The glutamate at the very end of the ribonuclease P protein component from a Chloroflexota bacterium is the most distinctive residue of this site. It caps a short loop rich in glycine, beside helices that mix acidic and basic side chains. All the structures and binding outcomes described here were computed, and none was measured.

Target sequence: MPAFPTLRRRADFEAVVRSGSVSATRLLVLRARRTEGPTTRIGLATPASLGGAVERNRVRRRMRELVRARHGEMGAGWDLLMIMKPAAAAATYAELGAVLDSALARAGVLGE

Starting nanobody: EVQLVESGGGLVQAGGSLRLSCVASGITVDSTALAWYRQPPGNERDWVATITRRLIVYADSVKGRFTVSRDNAKNTLYLQMNSLEPEDTATYYCWDQRNYIWGQGTLVTVSS

The predicted pose of the binder on its target:
């Protein structure tokens, strides 16, 4: 079963960075851009400042699961970029979920 | 058509409490994400809180003092505001994220 639509094109990433709203938390920054598309697409960045490849992959895996569980609550027509901060490497799963919810709510992405 | 009508604003002394109401029509209050926003005099609109079927999320500035709830029988969203401060002075708006509908707002003035 597919998890959720993703940002794939460099131009789409750049558009979100350039013109997306910003909702910053301790563990992640969410950039959110309205689109006219039928779905909400997600980009997830785990920068080198987060740690080594094993730790970055662990954070990415946990965030993908958290996003998957919430994707049905997101409205259509968003491009989202989630940029993980170094503190995310030490965060619990529950903490990551809570800050994700706060960022989505503040950005106005939750519609259902 | 979707309509949101806020009420319950007024003048209150610092430390006091006030409950705002947002009566909805054209939607049910439990079927969409709803939010409270506020616009302080001379400033931009600030997010206050969001309620969905799964969660309620508050801005850091109001956590512990404000509570969102809803009454499905009256199709009404509430904002209970306790421990009010002069900085809480603003016009408060109810927002339907899915339909992009704002209420007309209700003014809260908190005096020292």
């Amino acid at each position: 079963m597919p998890a959720f639509p993703t940002l794939r094109r460099r131009a789409d990433f750049e558009a979100v960075v350039r013109s997306g709203s910003v909702s910053a938390t301790r563990l992640l920054v969410l950039r959110a851009r309205r689109t006219e598309g039928p779905t909400t697409r997600i980009g997830l960045a785990t920068p080198a400042s987060l740690g080594g490849a094993v730790e970055r992959n662990r954070v990415r895996r946990r965030m993908r699961e958290l996003v998957r569980a919430r994707h049905g609550e997101m409205g259509a027509g968003w491009d989202l970029l989630m940029i993980m901060k170094p503190a995310a490497a030490a965060a619990t799963y529950a903490e990551l979920g809570a800050v994700l919810d706060s960022a989505l709510a503040r950005a106005g992405v939750l519609g259902e | 058509e979707v309509q949101l009508v806020e009420s319950g604003g007024g003048l209150v002394q610092a430390g006091g409490s006030l409950r705002l109401s947002c009566v909805a029509s054209g939607i049910t209050v439990d079927s969409t994400a709803l939010a409270w926003y506020r616009q302080p005099p001379g400033n931009e609109r600030d997010w206050v809180a969001t309620i969905t079927r799964r969660l309620i999320v508050y801005a850091d500035s109001v956590k512990g003092r404000f509570t969102v709830s809803r009454d499905n029988a009256k199709n009404t969203l509430y904002l209970q505001m306790n421990s009010l401060e002069p900085e809480d002075t603003a016009t408060y708006y109810c927002w339907d994220q899915r339909n992009y509908i704002w209420g007309q707002g209700t003014l809260v003035t908190v005096s020292s």

Numbering runs sequentially along each chain, with no antibody scheme. At the start, the binder's Trp47, Thr50 and Val57 lay around target Ala105, and its Thr52 rested on target Leu110. In CDR2, Arg54 formed salt bridges with target Glu73 and Asp101. CDR1 and CDR3 hydrogen bonded to the backbone of the target's terminal loop.

When the binder carried L55R and Q97I, its predicted affinity fell sharply. Binder Leu55 had rested against target Asp101, and binder Gln97 had hydrogen bonded to the backbone of target Gly108. An isoleucine side chain cannot make that bond, but the variant could not be placed reliably, so neither edit could be blamed. The starting design remained the template, meaning the best design so far and the base for further edits.

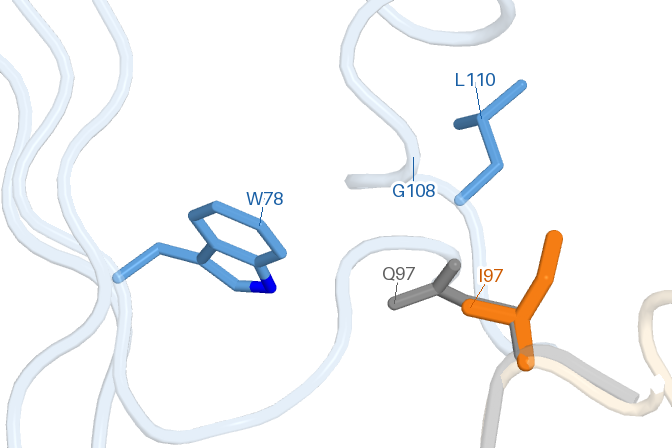
Q97I laid onto the earlier pose near target Trp78, Gly108 and Leu110, with the old side chain gray, the new one orange and target residues blue. In every panel, a dashed line is a polar contact in that particular model; the text follows the consensus of the predictions, so the two can differ.

For L55R with Y100R, the affinity prediction was an improvement over the template. Binder Arg55 kept leucine's contact with target Asp101 and added salt bridges to it and to target Glu73, despite the nearby positive charge of target Arg70. In CDR3, Arg100 gave up tyrosine's hydrogen bond and packing with target Arg34, leaving two like charges close together. Elsewhere, binder Asp46 gained a salt bridge to target Arg106, while binder Ala33 lost its backbone hydrogen bond to target Gly111. The new charge pairs were a plausible benefit, though the edits came together. Both were carried forward.

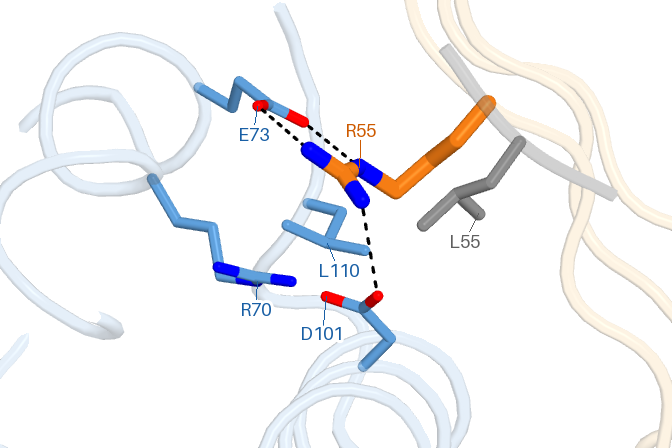
L55R with target Arg70, Glu73, Asp101 and Leu110.

R53P with R55K was flagged as probably making no difference to predicted affinity. Binder Pro53 leaned on target Glu112, which arginine had only grazed. Binder Lys55 lost some packing but kept the salt bridges to target Glu73 and Asp101, suggesting that either positive side chain could serve this acidic pair. The template was unchanged.

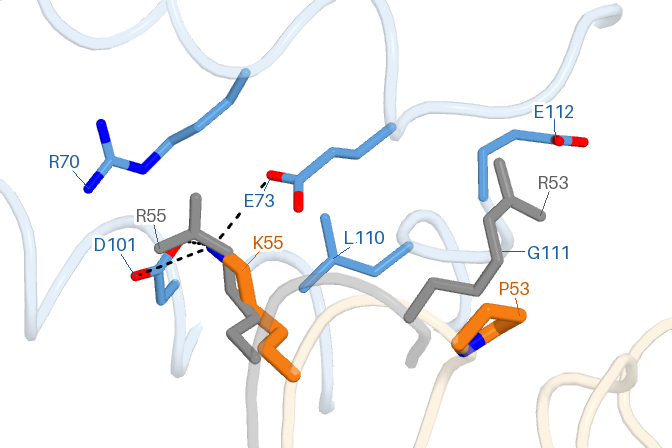
R55K and R53P with target Arg70, Glu73, Asp101 and Leu110 through Glu112.

With R54K and R98K in the binder, modelled affinity held about steady. Binder Lys54 lay against target Glu73 as arginine did in the template, and binder Lys98 lost only a glancing contact with target Glu112. Both edits preserved charge and changed little at the interface, and neither was kept.

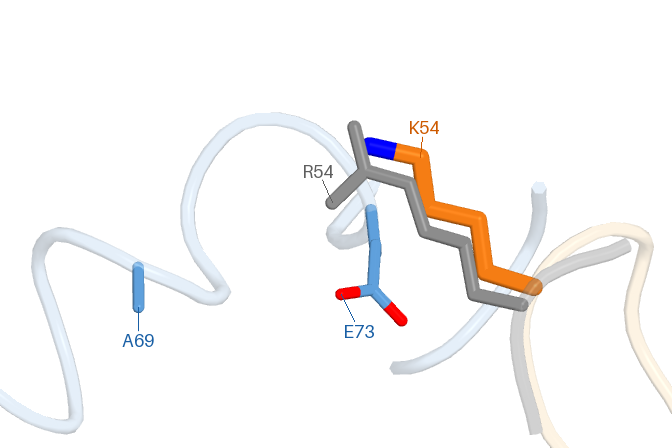
R54K beside target Ala69 and Glu73.

The prediction for Q97M with R100Y was a steep decline from the template. Binder Gln97 had been hydrogen bonding to the backbone of target Gly108 and Leu110, which methionine could not be expected to reproduce. The other edit restored the binder's original tyrosine. No dependable pose emerged to show how either behaved, and both were dropped.

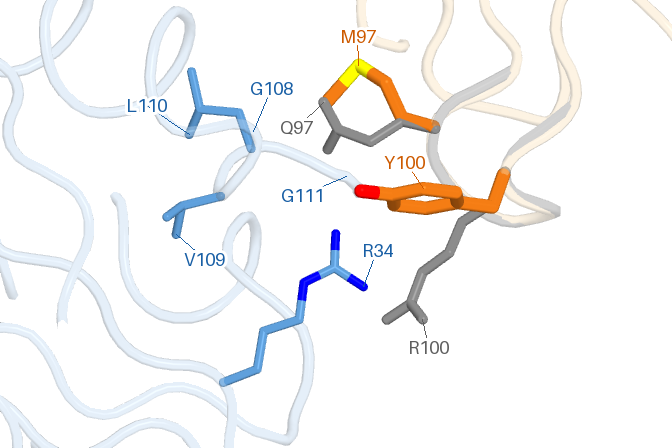
Q97M and R100Y laid onto the earlier pose, with target Arg34 and Gly108 through Gly111.

T50D alone was flagged for a large predicted loss of affinity. Binder Thr50 had only brushed target Ala105, and the aspartate variant had no trustworthy placement. A likely reason is the cost of pulling a carboxylate out of water and setting it against a nonpolar patch. Even a lightly contacting position can restrict what fits.

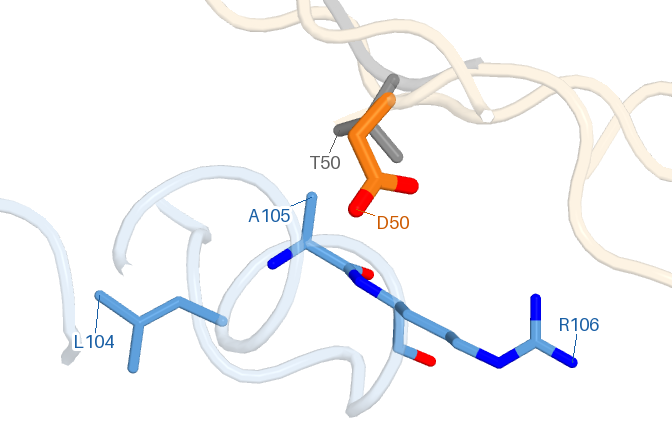
T50D laid onto the earlier pose beside target Leu104, Ala105 and Arg106.

Once the binder carried R55G, its computed affinity dropped far below the template's. Glycine made no lasting contact where binder Arg55 had bridged target Glu73 and Asp101, and the salt bridge from binder Asp46 to target Arg106 also disappeared. This single edit supported a real role for the side chain at 55, although glycine may also have loosened CDR2.

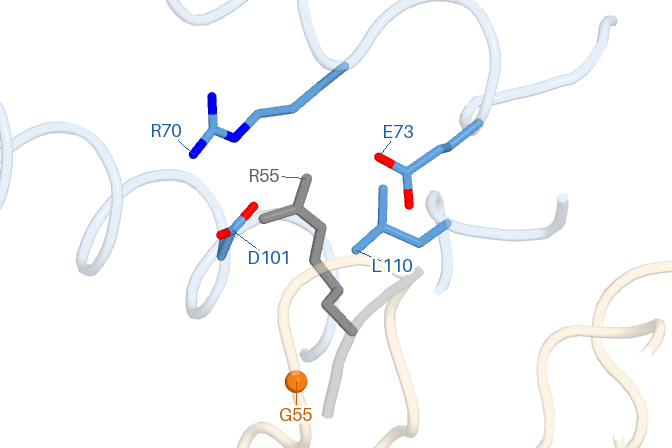
R55G with target Arg70, Glu73, Asp101 and Leu110.

For T52F with R53K, the expected affinity was a large step down from the template. Binder Thr52 had sat on target Leu110, while binder Arg53 scarcely reached target Glu112. A phenyl ring may have been too bulky for the threonine's space, but with paired edits and no reliable pose, that remained a guess.

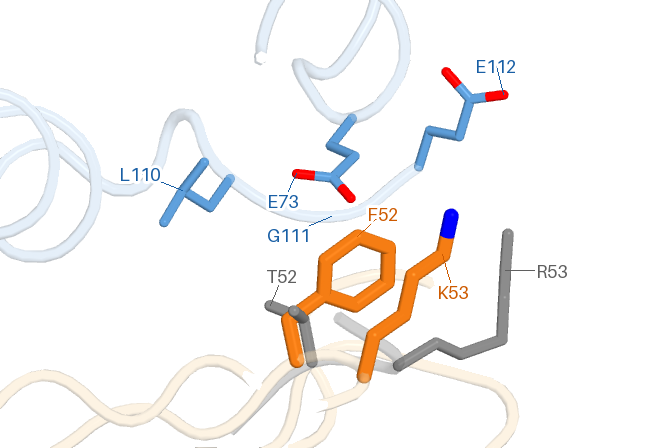
T52F and R53K with target Glu73, Leu110, Gly111 and Glu112.

T50I, R53L and Q97S together drew a prediction of much weaker binding. Binder Ile50 spread over target Asp101, Ser102 and Ala105, and binder Leu53 met target Glu112. Binder Ser97 hydrogen bonded to the backbone of target Ala105 and Leu110, where glutamine had reached Gly108 and Leu110. The whole pose shifted, separating binder Asp46 from target Arg106 and binder Trp47 from target Ala105. The new local contacts apparently did not make up for the arrangement they displaced.

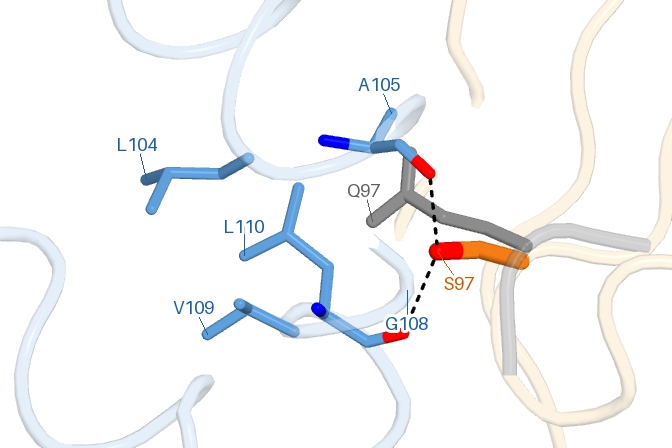
Q97S, with the old binder laid onto the new pose, near target Leu104, Ala105 and Gly108 through Leu110.

When the binder carried R54I, its predicted affinity fell. Isoleucine lay against target Glu73 just as binder Arg54 had, so the contacts did not explain the result. Losing a positive charge near that acid is a reasonable inference, given that lysine had been tolerated.

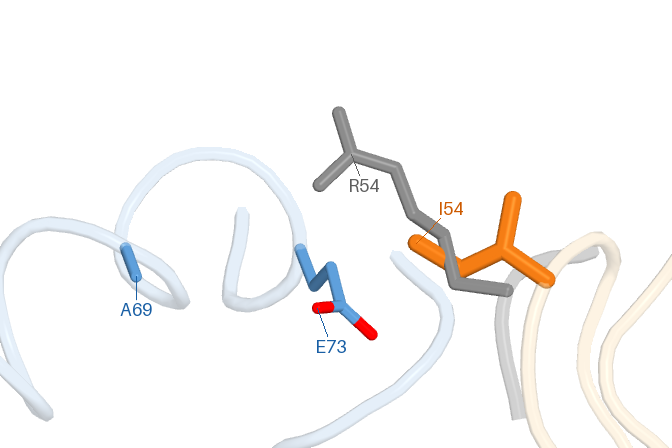
R54I beside target Ala69 and Glu73.

The computed result for A33D, R54K and Y58H was a severe decline from the template. Binder Asp33 stayed on target Gly111 and added a hydrogen bond to the backbone of target Glu112. Binder Lys54 still met target Glu73, and binder His58 lost tyrosine's faint contact with target Ser102. An aspartate beside the target's acidic chain end may have cost more than its hydrogen bond returned, but Y58H could also have contributed.

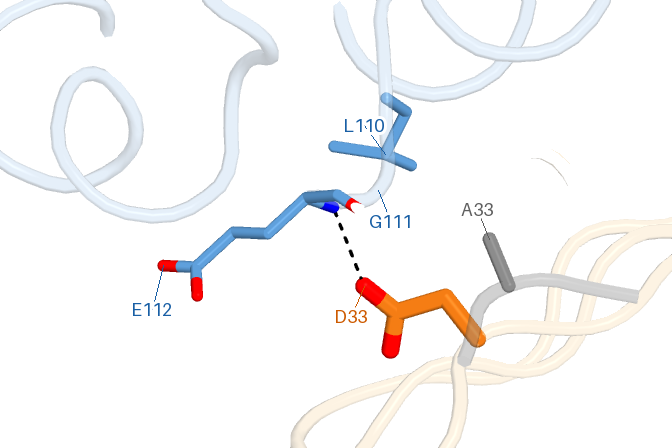
A33D with target Leu110, Gly111 and Glu112.

Q97I on its own was flagged as a predicted affinity gain. Binder Ile97 exchanged glutamine's hydrogen bonds to the backbone of target Gly108 and Leu110 for packing against target Leu110 and Gly111. Covering nonpolar surface may have been worth more than bonds that water could also supply. This variant became the template. It differed from the unsuccessful L55R and Q97I variant only in having Arg100 in place of Tyr100, so in this background the binder's arginine was strongly preferred, for reasons its contacts did not reveal.

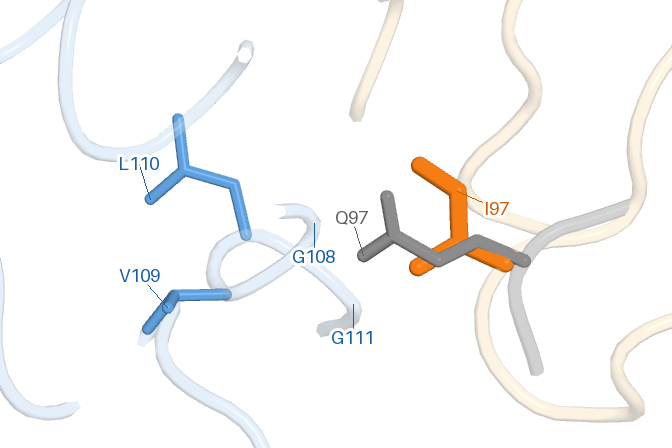
Q97I with target Gly108, Val109, Leu110 and Gly111.

With R54K added to this template, expected affinity stayed about level. Binder Lys54 kept the contact with target Glu73 and gained a hydrogen bond to the backbone of target Ala69, while binder Thr52 gained one to target Glu73. The extra contacts brought no clear benefit, and Arg54 stayed.

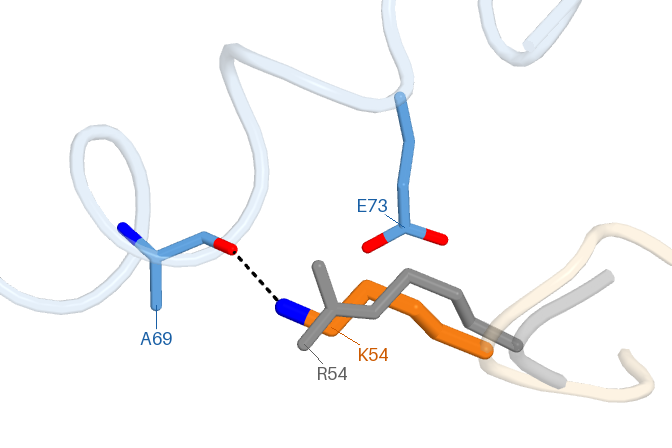
R54K with target Ala69 and Glu73.

For T52A with R55L, the modelled affinity declined from the template's. Binder Ala52 only skimmed target Leu110, where threonine had sat firmly. Binder Leu55 touched target Glu73 and Asp101 but had no charge to pair with them. Either loss could have accounted for the decline.

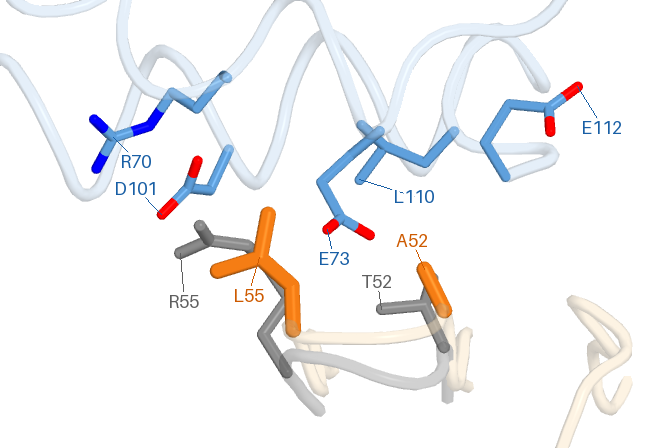
R55L and T52A with target Arg70, Glu73, Asp101, Leu110 and Glu112.

R54F, R55K and R98K were flagged for a heavy loss of predicted affinity, and no credible pose was found. Binder Arg54 had lain on target Glu73, next to the salt bridges of binder Arg55, while binder Arg98 hardly reached the target's tail. Both lysines had been tolerated in an earlier template, which cast suspicion on the phenylalanine without isolating it.

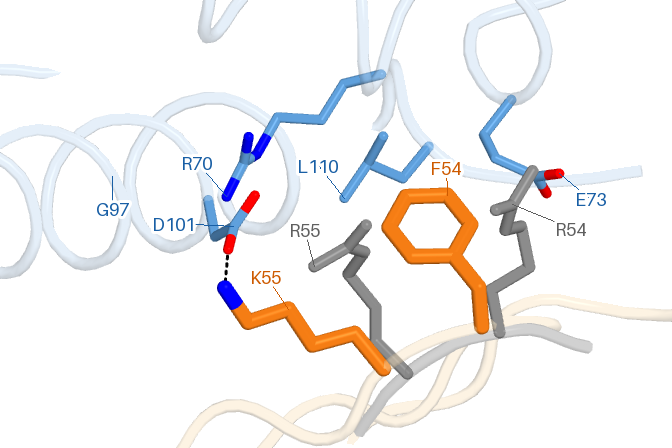
R55K and R54F with target Arg70, Glu73, Gly97, Asp101 and Leu110.

When the binder carried T50D and V57P, its computed affinity plunged and its placement became uncertain. Binder Val57 had covered target Asp101, Ser102 and Ala105, and proline could have distorted the backbone supporting that contact. T50D had already been damaging alone, however, so this said little about position 57.

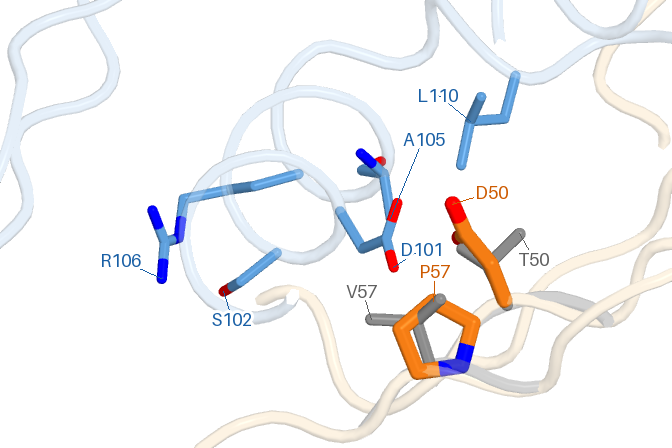
V57P and T50D laid onto the earlier pose, with target Asp101, Ser102, Ala105, Arg106 and Leu110.

The prediction for T52L, R54P and R55K was a large decline from the template. These binder positions had engaged target Leu110, Glu73 and Asp101, and the variant gave no dependable pose for comparison. Extra bulk at 52 was one plausible cause, as was a proline that removed charge and constrained the loop at 54.

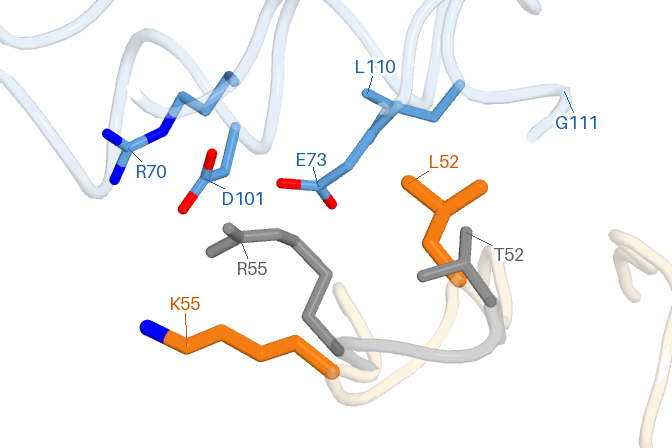
R55K and T52L laid onto the earlier pose, with target Arg70, Glu73, Asp101, Leu110 and Gly111.

T50G, T52V and R98S came back with a much lower predicted affinity. Binder Thr52 had rested on target Leu110, while binder Thr50 and Arg98 made only light contacts. The edits removed the side chain at 50, the hydroxyl at 52 and the charge at 98. Without a reliable pose, there was no telling which mattered.

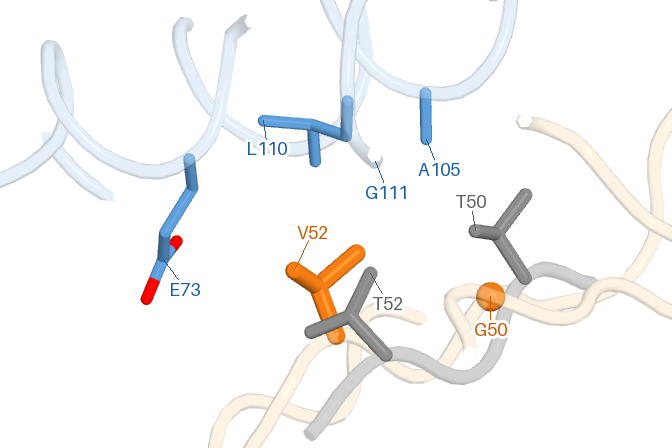
T52V and T50G with target Glu73, Ala105, Leu110 and Gly111.

With D30S, R98K and N99R in the binder, predicted affinity rose. Binder Lys98 settled against target Glu112 and formed a salt bridge where arginine had made only a passing contact. Binder positions 30 and 99 had no persistent contact before or after, but their edits made the binder more positive, which may have suited the acidic chain end. R98K had brought no gain in other combinations, so the credit belonged to the set, and all three were kept.

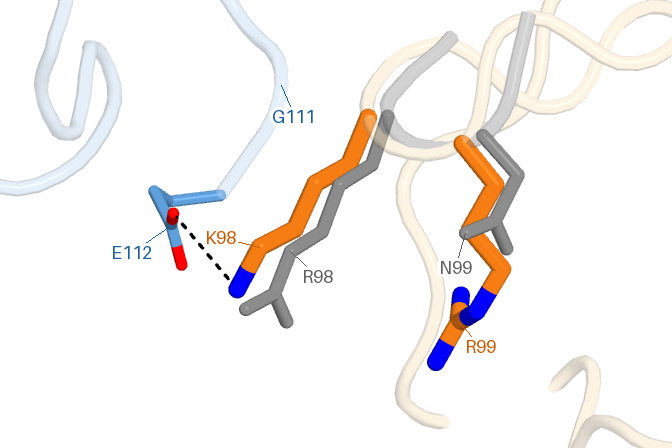
R98K and N99R with target Gly111 and Glu112.

That variant was the best overall, carrying D30S, L55R, Q97I, R98K, N99R and Y100R. It was predicted to bind far better than the starting nanobody, with a confidently modelled interface.

Final sequence: EVQLVESGGGLVQAGGSLRLSCVASGITVSSTALAWYRQPPGNERDWVATITRRRIVYADSVKGRFTVSRDNAKNTLYLQMNSLEPEDTATYYCWDIKRRIWGQGTLVTVSS

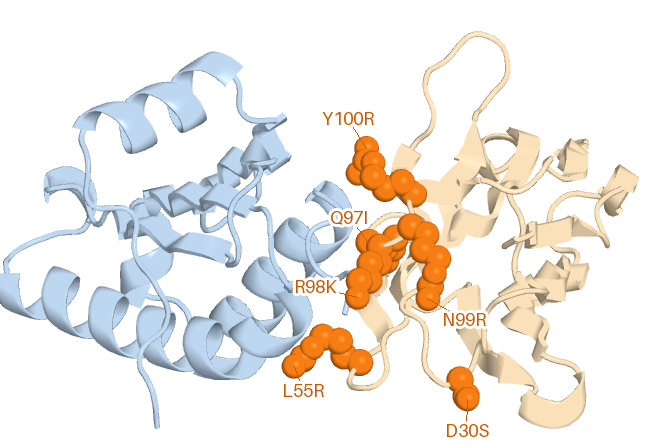
The whole final complex, with the target pale blue, the binder pale orange and side chains that differ from the start as orange spheres.

For this target, the predictions favored a long, positive side chain at binder position 55 to bridge target Glu73 and Asp101, supported by arginine or lysine at 54. Along the target's tail, they favored binder Ile97 against Leu110 and Gly111, provided binder position 100 held arginine in place of tyrosine. They also favored binder Lys98 paired with target Glu112, in company with binder Ser30 and Arg99. The rest of the interface lay in binder Trp47, Thr50 and Val57 around target Ala105, binder Asp46 paired with target Arg106, and binder Ala33 on target Gly111.

The clearest things to avoid in the binder were aspartate at 50, glycine at 55 and isoleucine at 54, each of which lowered predicted affinity on its own. Replacing Thr52, putting an acid at 33, or placing proline at 54 or 57 also looked unfavorable, though those edits were only seen in combination with others.